Engineer: The target is the translationally-controlled tumor protein homolog from Araneoidea, with this sequence: MIVFKDLISEDEMFTDAFKYELVNDCIYEVECSYVTRNTPAFEIEGSNPVDVGDGTQEAEDSSESGFDLVLNQRLYETTFSSKSDFRDYLKLYSKELEKKWNASGAPKEVVDLSKENFIKAVKLLMPRFEDFRFYLGESCDPLGLVAMLEFREKSGSEVPVMLFIKEGLFKEKL

The starting minibinder is: MEELDRQLAKANAPQRKRLFQDALQHLLAQIKNGEITAEQARRLGGMAFDLYFKHEEIARRAAQ

This is the structural model for those sequences.
């Protein structure tokens, strides 16, 4: 199993249990499904760890709804008030990424390629700002990777797709 | 963080979510303006999350 983790926060963002594709060598596109599932009455939404066991009341027919990737990875929805705010985040985020790339000891050519791929991803994503919903990883690190959810038409229906900037992730093989 | 704590105590569930999201955006603005470092923002973000979670738990218990 391959786990894709946020280089900044180390949060688990997605795994190869989801259908995904690397597009333009810079963006992972991960298909999600909107689901409704029954959960134990004591499970806490939007939080980890599971520390409920004191017999908290059942949330009555407790069920949770949401995108399966968001529920499974405990992603947390966030917002940007404007395209300018998103651009400002990306500038700050890119500085933190560059620190991580350089600290890895990678050759200059590898770091330069990572910068090039990051810039390509930003150029593809910025025009579509209005189409996205935004998610942080489980730790809610304000400078961590922000995933972008959009709906795409495939075979006559709309499919939710979560987008991740490749250069902000690292793989862990289990 | 005392002011965020007071605001969260008075808020309903959707208001608490909004207060937390606004707190995260404010931290990004403070980094941009040079008021705090990235490391400080991560610590303050964790504190904001802990306060948000505290009040979510209080509200859940009150619903029993």
């Amino acid at each position: 199993m391959i786990v894709f983790k946020d280089l900044i926060s180390e949060d688990e963002m997605f795994t190869d249990a989801f259908k995904y594709e690397l597009v333009n060598d810079c963006i992972y596109e991960v298909e999600c499904s909107y689901v409704t599932r029954n959960t134990p009455a004591f499970e806490i939404e939007g939080s980890n760890p599971v520390d409920v066991g004191d017999g908290t009341q059942e949330a009555e027919d407790s069920s949770e709804s949401g995108f399966d990737l968001v529920l499974n990875q405990r992603l947390y929805e966030t917002t940007f008030s404007s395209k300018s705010d998103f651009r400002d985040y990306l500038k700050l985020y890119s500085k933190e990424l560059e620190k991580k790339w350089n600290a890895s000891g990678a050759p200059k050519e590898v770091v330069d390629l990572s910068k090039e791929n990051f810039i390509k991803a930003v150029k593809l994503l910025m025009p579509r700002f209005e189409d996205f919903r935004f998610y942080l990883g489980e730790s809610c690190d304000p400078l961590g990777l922000v995933a972008m959810l959009e709906f795409r038409e495939k075979s006559g229906s709309e499919v939710p797709v979560m987008l991740f900037i490749k250069e902000g992730l690292f793989k862990e093989k289990l | 963080m005392e002011e965020l704590d007071r605001q969260l105590a008075k808020a309903n569930a959707p208001q608490r979510k909004r207060l937390f999201q606004d707190a995260l955006q404010h931290l990004l603005a403070q980094i941009k303006n040079g008021e705090i470092t990235a490391e400080q923002a991560r610590r303050l973000g964790g504190m904001a999350f802990d306060l948000y979670f505290k009040h979510e738990e209080i509200a859940r218990r009150a619903a029993q």

Analyst: All structures and binding outcomes here are a model's predictions, and none comes from an experiment.

Engineer: The first trial is R42W. Binder R42, in helix 3, forms salt bridges with target E96 and D141 and rests against D141. Does tryptophan leave the target bound more firmly?

Analyst: No, less firmly, by prediction. The variant has no reliable modelled placement, so its contacts are unknown. Putting a bulky, neutral ring beside acidic residues probably sacrifices a useful attraction.

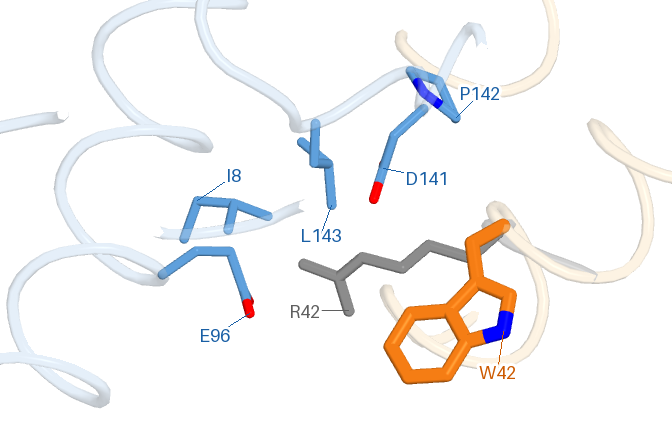
R42W is laid onto the earlier design's pose, with the old side chain gray, the new one orange and target residues, including E96 and D141, blue. Dashes in these pictures mark polar contacts in a single prediction; a bond that most other predictions lack is treated as absent in the text.

Engineer: Binder Q25, in helix 2, hydrogen-bonds to the backbone of target T79. Where does Q25Y stand relative to the start?

Analyst: Behind it in predicted binding. The model cannot place this variant with confidence. A rigid tyrosine may be unable to reach the backbone the way glutamine's amide does.

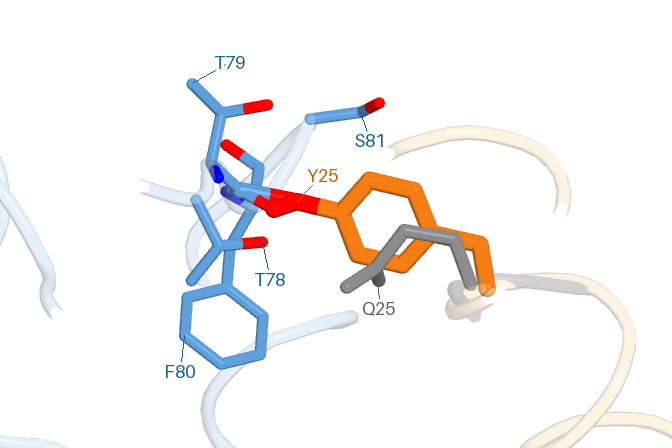
Q25Y is shown with target T78, T79, F80 and S81.

Engineer: Binder A38, in helix 3, only grazes target E96 and L143. Is A38M worth synthesizing for tighter binding?

Analyst: No, it is predicted to bind worse, so the starting design stays. Its position on the target is uncertain, leaving no contacts to explain the loss. Perhaps methionine's long, unbranched chain fits poorly here.

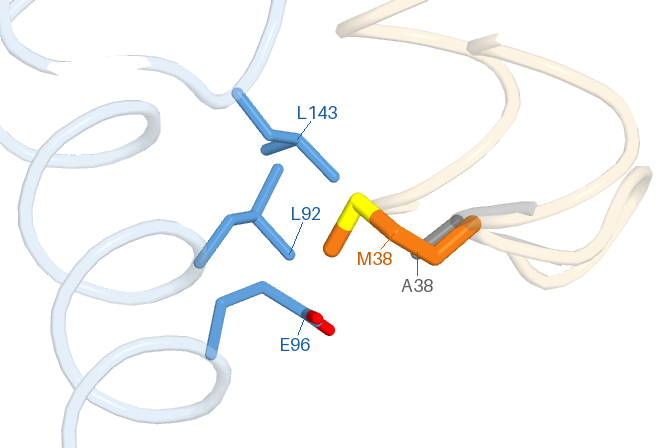
A38M is laid onto the earlier design's pose beside target L92, E96 and L143.

Engineer: Binder F49, in helix 3, lies against target C140. Does F49R hold the target more firmly than the start does?

Analyst: Yes, far more firmly in the prediction, and it becomes the best design so far. R49 lies along target S139 and C140 and hydrogen-bonds to the backbone of E138. Elsewhere, binder K17 gains a salt bridge with target E77 and binder F53 meets target Y76, while binder R42 loses its bridge to target E96. A flexible, positive side chain likely suits this acidic loop better than an aromatic ring.

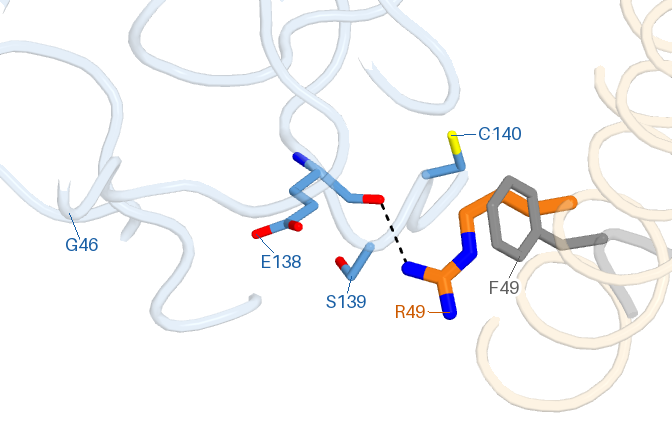
F49R is shown with target E138, S139 and C140.

Engineer: With F49R carried forward, binder R42 still touches target D141 and forms a salt bridge with it. Where does R42K stand?

Analyst: Far ahead in predicted binding, so it is kept too. K42 touches target D141 without the salt bridge. Binder R49 now reaches target Y76, while binder Y52 loses its hydrogen bond to that residue. Binder K17 settles against target E77, though near the like charge of target R133. These shifts don't readily explain so large a gain, but lysine may retain the charge in a tip that fits more easily.

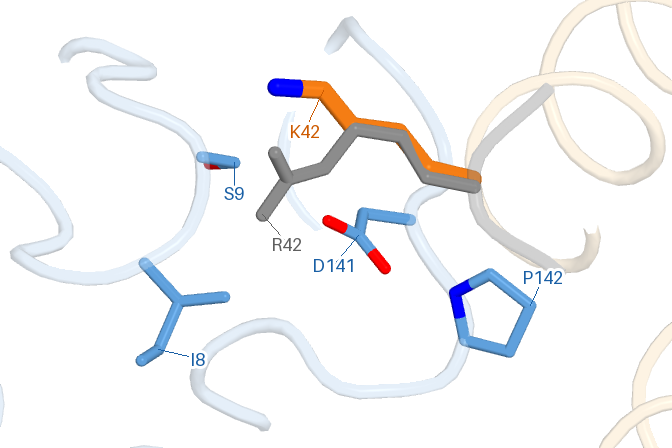
R42K is shown with target I8, S9, D141 and P142.

Engineer: Binder R49 now touches target Y76 and C140 and bonds to the E138 backbone. Is R49P worth making?

Analyst: No, it is expected to bind far worse. P49 keeps only the contact with target C140, and binder K17 sits less closely against target E77 and R133. Proline lacks both reach and charge, and with no backbone amide hydrogen it probably disturbs helix 3 as well.

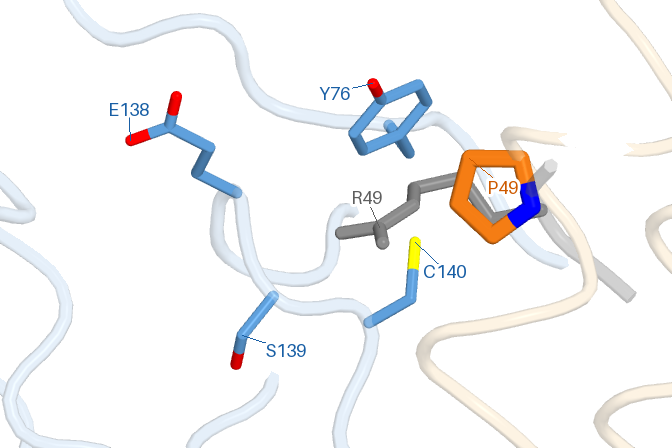
R49P is shown with target Y76, E138, S139 and C140.

Engineer: In the best design so far, binder F53 in helix 3 has no lasting contact with the target. Does F53V give a firmer hold?

Analyst: Yes, the predicted hold is firmer, and this replacement joins F49R+R42K. V53 rests against target Y76. The smaller hydrophobic group may tuck in beside that ring more easily than phenylalanine can.

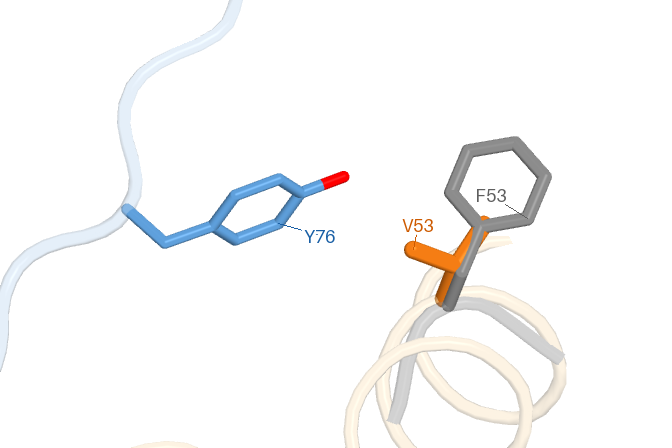
F53V is shown with target Y76.

Engineer: Binder F20, in helix 2, sits against target Y76 and C140. How does F20M compare with the best design so far?

Analyst: It falls behind in the prediction. M20 touches the same residues, and binder L24 picks up target L136. However, binder Q21, Q25 and V53 lose their packing against target T78, F80 and Y76, respectively. The rigid phenyl ring may seat the binder in a way that flexible methionine cannot.

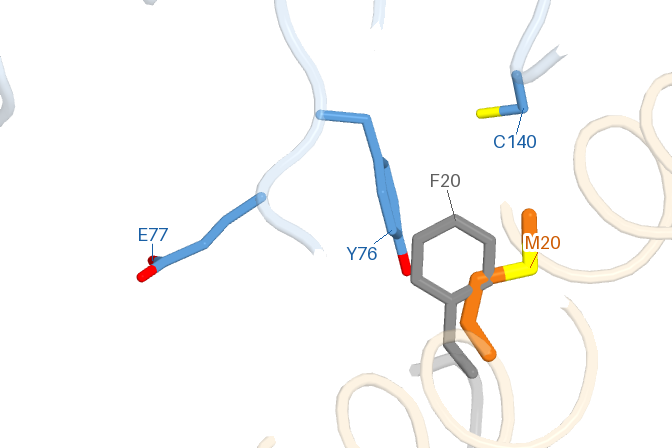
F20M is shown with target Y76, E77 and C140.

Engineer: Binder L27, in helix 2, leans on target P142. Would L27I be worth synthesizing for a tighter grip?

Analyst: Probably not, since predicted binding is about unchanged. I27 still meets target P142, and binder L24 gains contact with target L136. Either isomer seems able to cover the proline ring, and leucine stays.

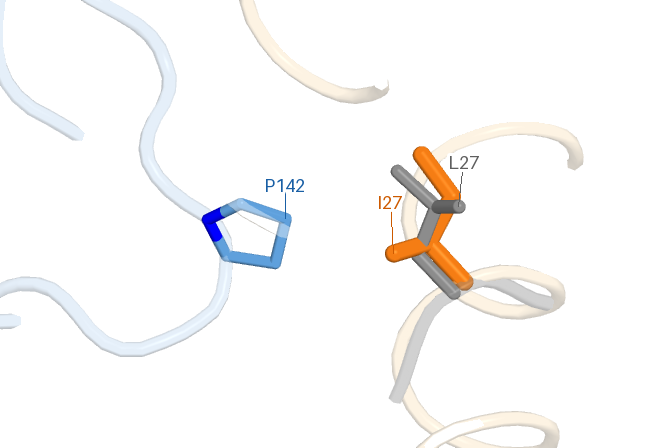
L27I is shown with target P142.

Engineer: Back to binder A38, which just brushes target E96 and L143. Does A38L bind the target more firmly?

Analyst: No, about as firmly, by prediction, so alanine stays. L38 makes fuller contact with target E96. There seems to be room for it, but a hydrocarbon lying against a charged glutamate probably earns little.

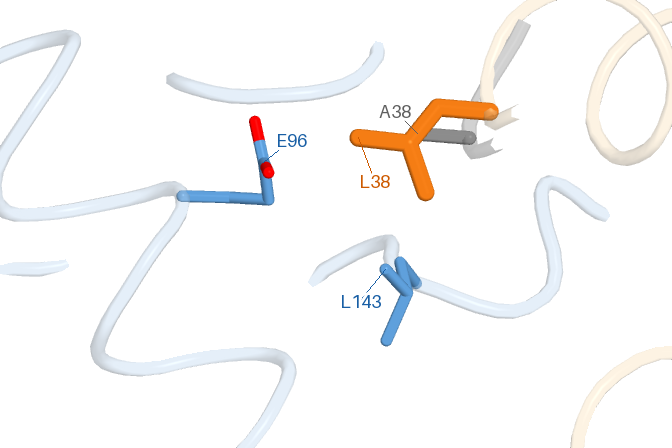
A38L is shown with target E96 and L143.

Engineer: Binder K54, in helix 3, makes no persistent contact with the target. Where does K54M stand?

Analyst: Roughly level with the best design so far in computed binding, and it is not kept. M54 doesn't engage the target either, and binder Q21 loses its packing against target T78. A side chain off the interface presumably has little to contribute.

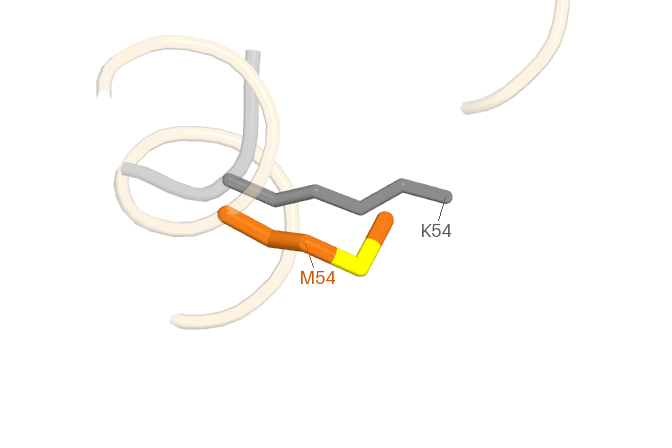
K54M is shown with no target residue near enough to draw.

Engineer: Binder I31, in helix 2, nestles against target L92 and L143. Is I31V worth making?

Analyst: Probably not, as modelled binding looks the same. V31 keeps those partners, and binder L28 now also reaches target L143. This hydrophobic patch appears to tolerate a slightly shorter branched side chain. Isoleucine remains.

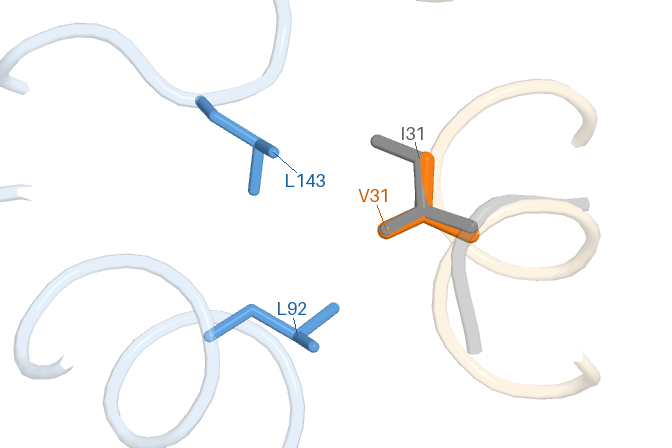
I31V is shown with target L92 and L143.

Engineer: Returning to binder F20 and its contacts with target Y76 and C140, does F20Y give a firmer hold?

Analyst: No, the predicted hold is weaker. Y20 touches the same target residues, so the contacts don't account for the drop. The added hydroxyl may be costly to bury without a hydrogen-bond partner. Taken with methionine, this suggests a preference for a plain, nonpolar ring.

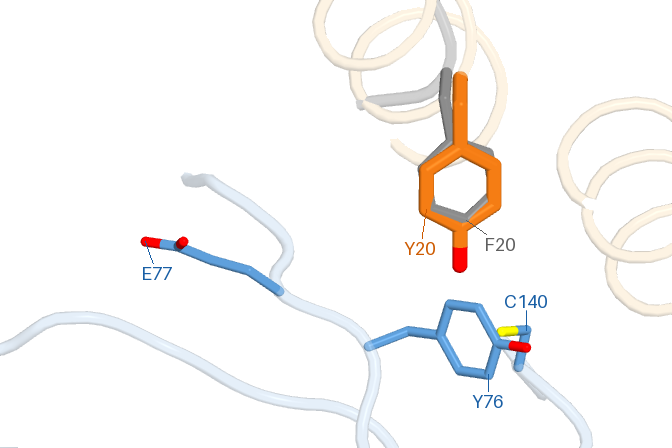
F20Y is shown with target Y76, E77 and C140.

Engineer: Binder K17, in helix 2, lies against target E77 in a salt bridge, close to the positive target R133. Where does K17R come out?

Analyst: About level in predicted binding, so lysine is retained. R17 has no stable contact with the target, and binder Q21 loses its packing on target T78. The salt bridge may be worth little, or losing it may be offset by relief from the nearby like charge.

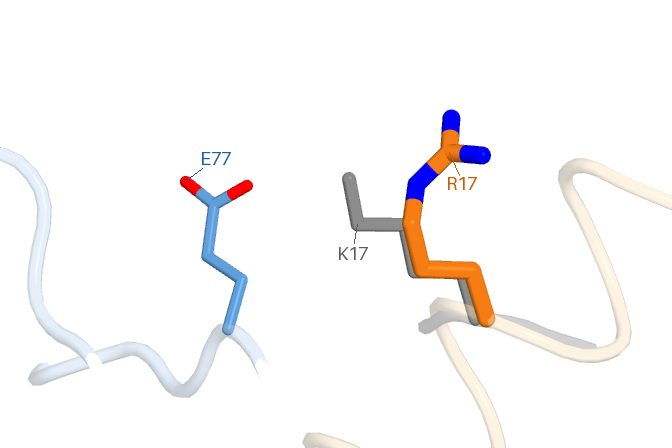
K17R is shown with target E77.

Engineer: Binder L8, in helix 1, has no consistent contact with the target. Does L8M merit synthesis?

Analyst: Probably not, because binding is expected to stay much the same. M8 also remains off the target, so exchanging these hydrophobic residues likely leaves the interface undisturbed. It is not carried forward.

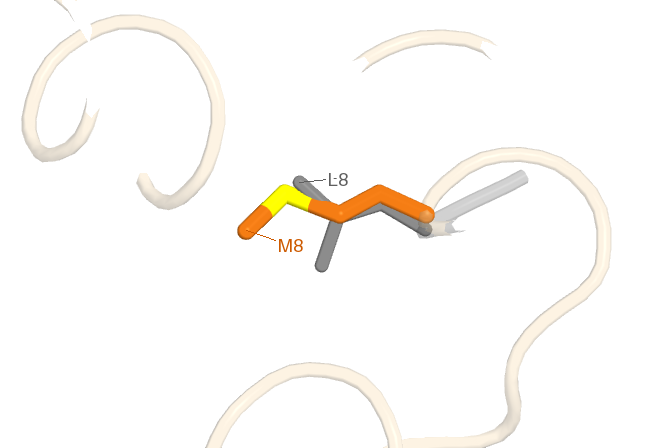
L8M is shown with no target residue near enough to draw.

Engineer: Binder R49 rests on target Y76 and C140 and hydrogen-bonds to the E138 backbone. Does R49K leave the target bound more firmly?

Analyst: No, about as firmly in the model, and arginine stays. K49 keeps the contacts with target Y76 and C140 but lacks the hydrogen bond. That suggests the bond is dispensable, and that what matters is the long, positively charged chain that lysine and arginine share.

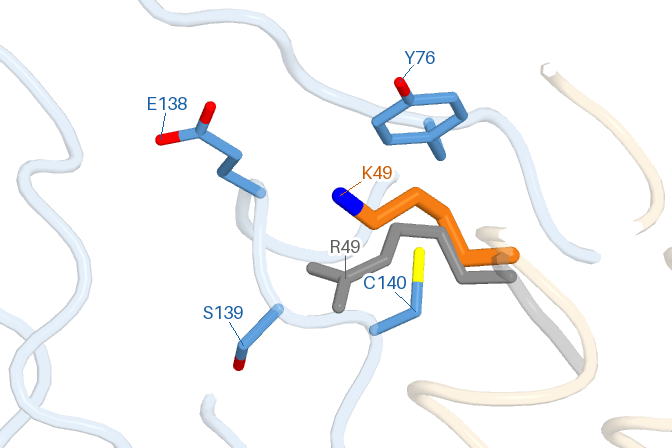
R49K is shown with target Y76, E138, S139 and C140.

Engineer: Binder Q64, in the loop at the C-terminus, only skims target E60 and D61. Where does Q64H stand?

Analyst: Roughly level with the best design so far, by prediction, and it is not adopted. H64 finds no regular partner on the target. Such a glancing contact at a chain end probably contributes little to begin with.

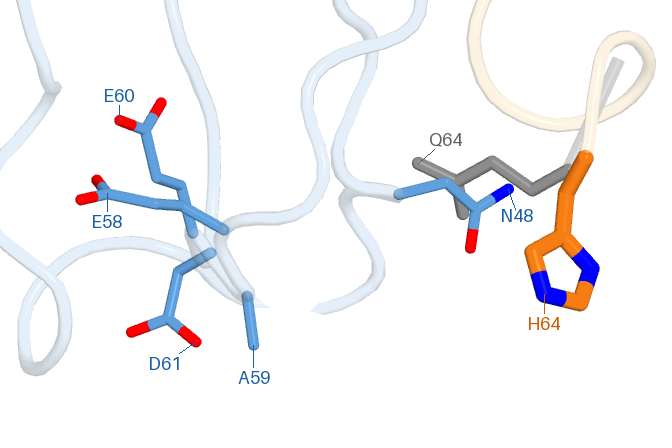
Q64H is shown with target N48, E58, A59, E60 and D61.

Engineer: Given binder A38's faint contact with target E96 and L143, is A38V worth synthesizing?

Analyst: Probably not, as predicted binding hardly moves. V38 sits against both target residues, and binder L28 gains contact with target L143. As with leucine, a branched side chain seems to fit here, but the extra contact brings no evident benefit.

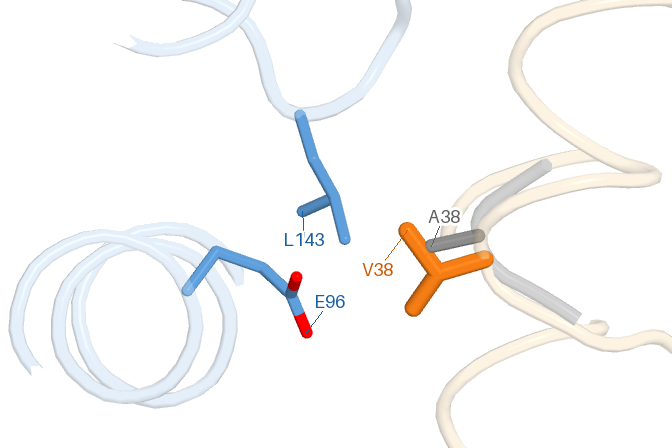
A38V is shown with target E96 and L143.

Engineer: Which design is best overall?

Analyst: The one carrying R42K+F49R+F53V. It is predicted to bind far better than the start, with a confidently modelled interface. Its sequence is: MEELDRQLAKANAPQRKRLFQDALQHLLAQIKNGEITAEQAKRLGGMARDLYVKHEEIARRAAQ

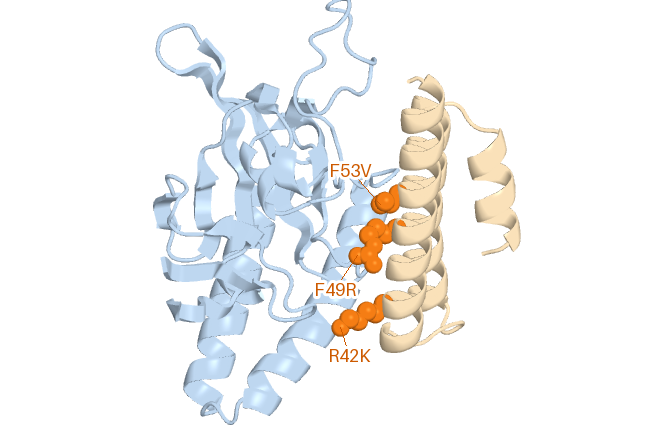
The whole final complex is shown with the target pale blue, the binder pale orange and the side chains that differ from the start as orange spheres.

Engineer: What does this target want from a binder?

Analyst: The predictions favor an interface carried by binder helices 2 and 3. Along the target's acidic loop around E138 to D141, they favor flexible, positive side chains: lysine at binder position 42, and arginine or lysine at 49. Around target Y76, they favor phenylalanine at binder position 20 and a compact valine at 53, alongside binder Y52.

In the model, binder L27, L28, I31 and A41 cover the hydrophobic patch of target Y89, L92, P142 and L143, and similar aliphatic residues serve about equally at 27 and 31. Binder Q21 and Q25 hydrogen-bond to the target backbone at E77 and T79, and binder K32 pairs with target D88, although of these polar positions only 25 is tested.

The predictions argue against proline or phenylalanine at binder position 49, tryptophan at 42, tyrosine at 25, methionine at 38, and methionine or tyrosine at 20. The replacements tried at 8, 17, 54 and 64 make little predicted difference, and alanine is enough at 38.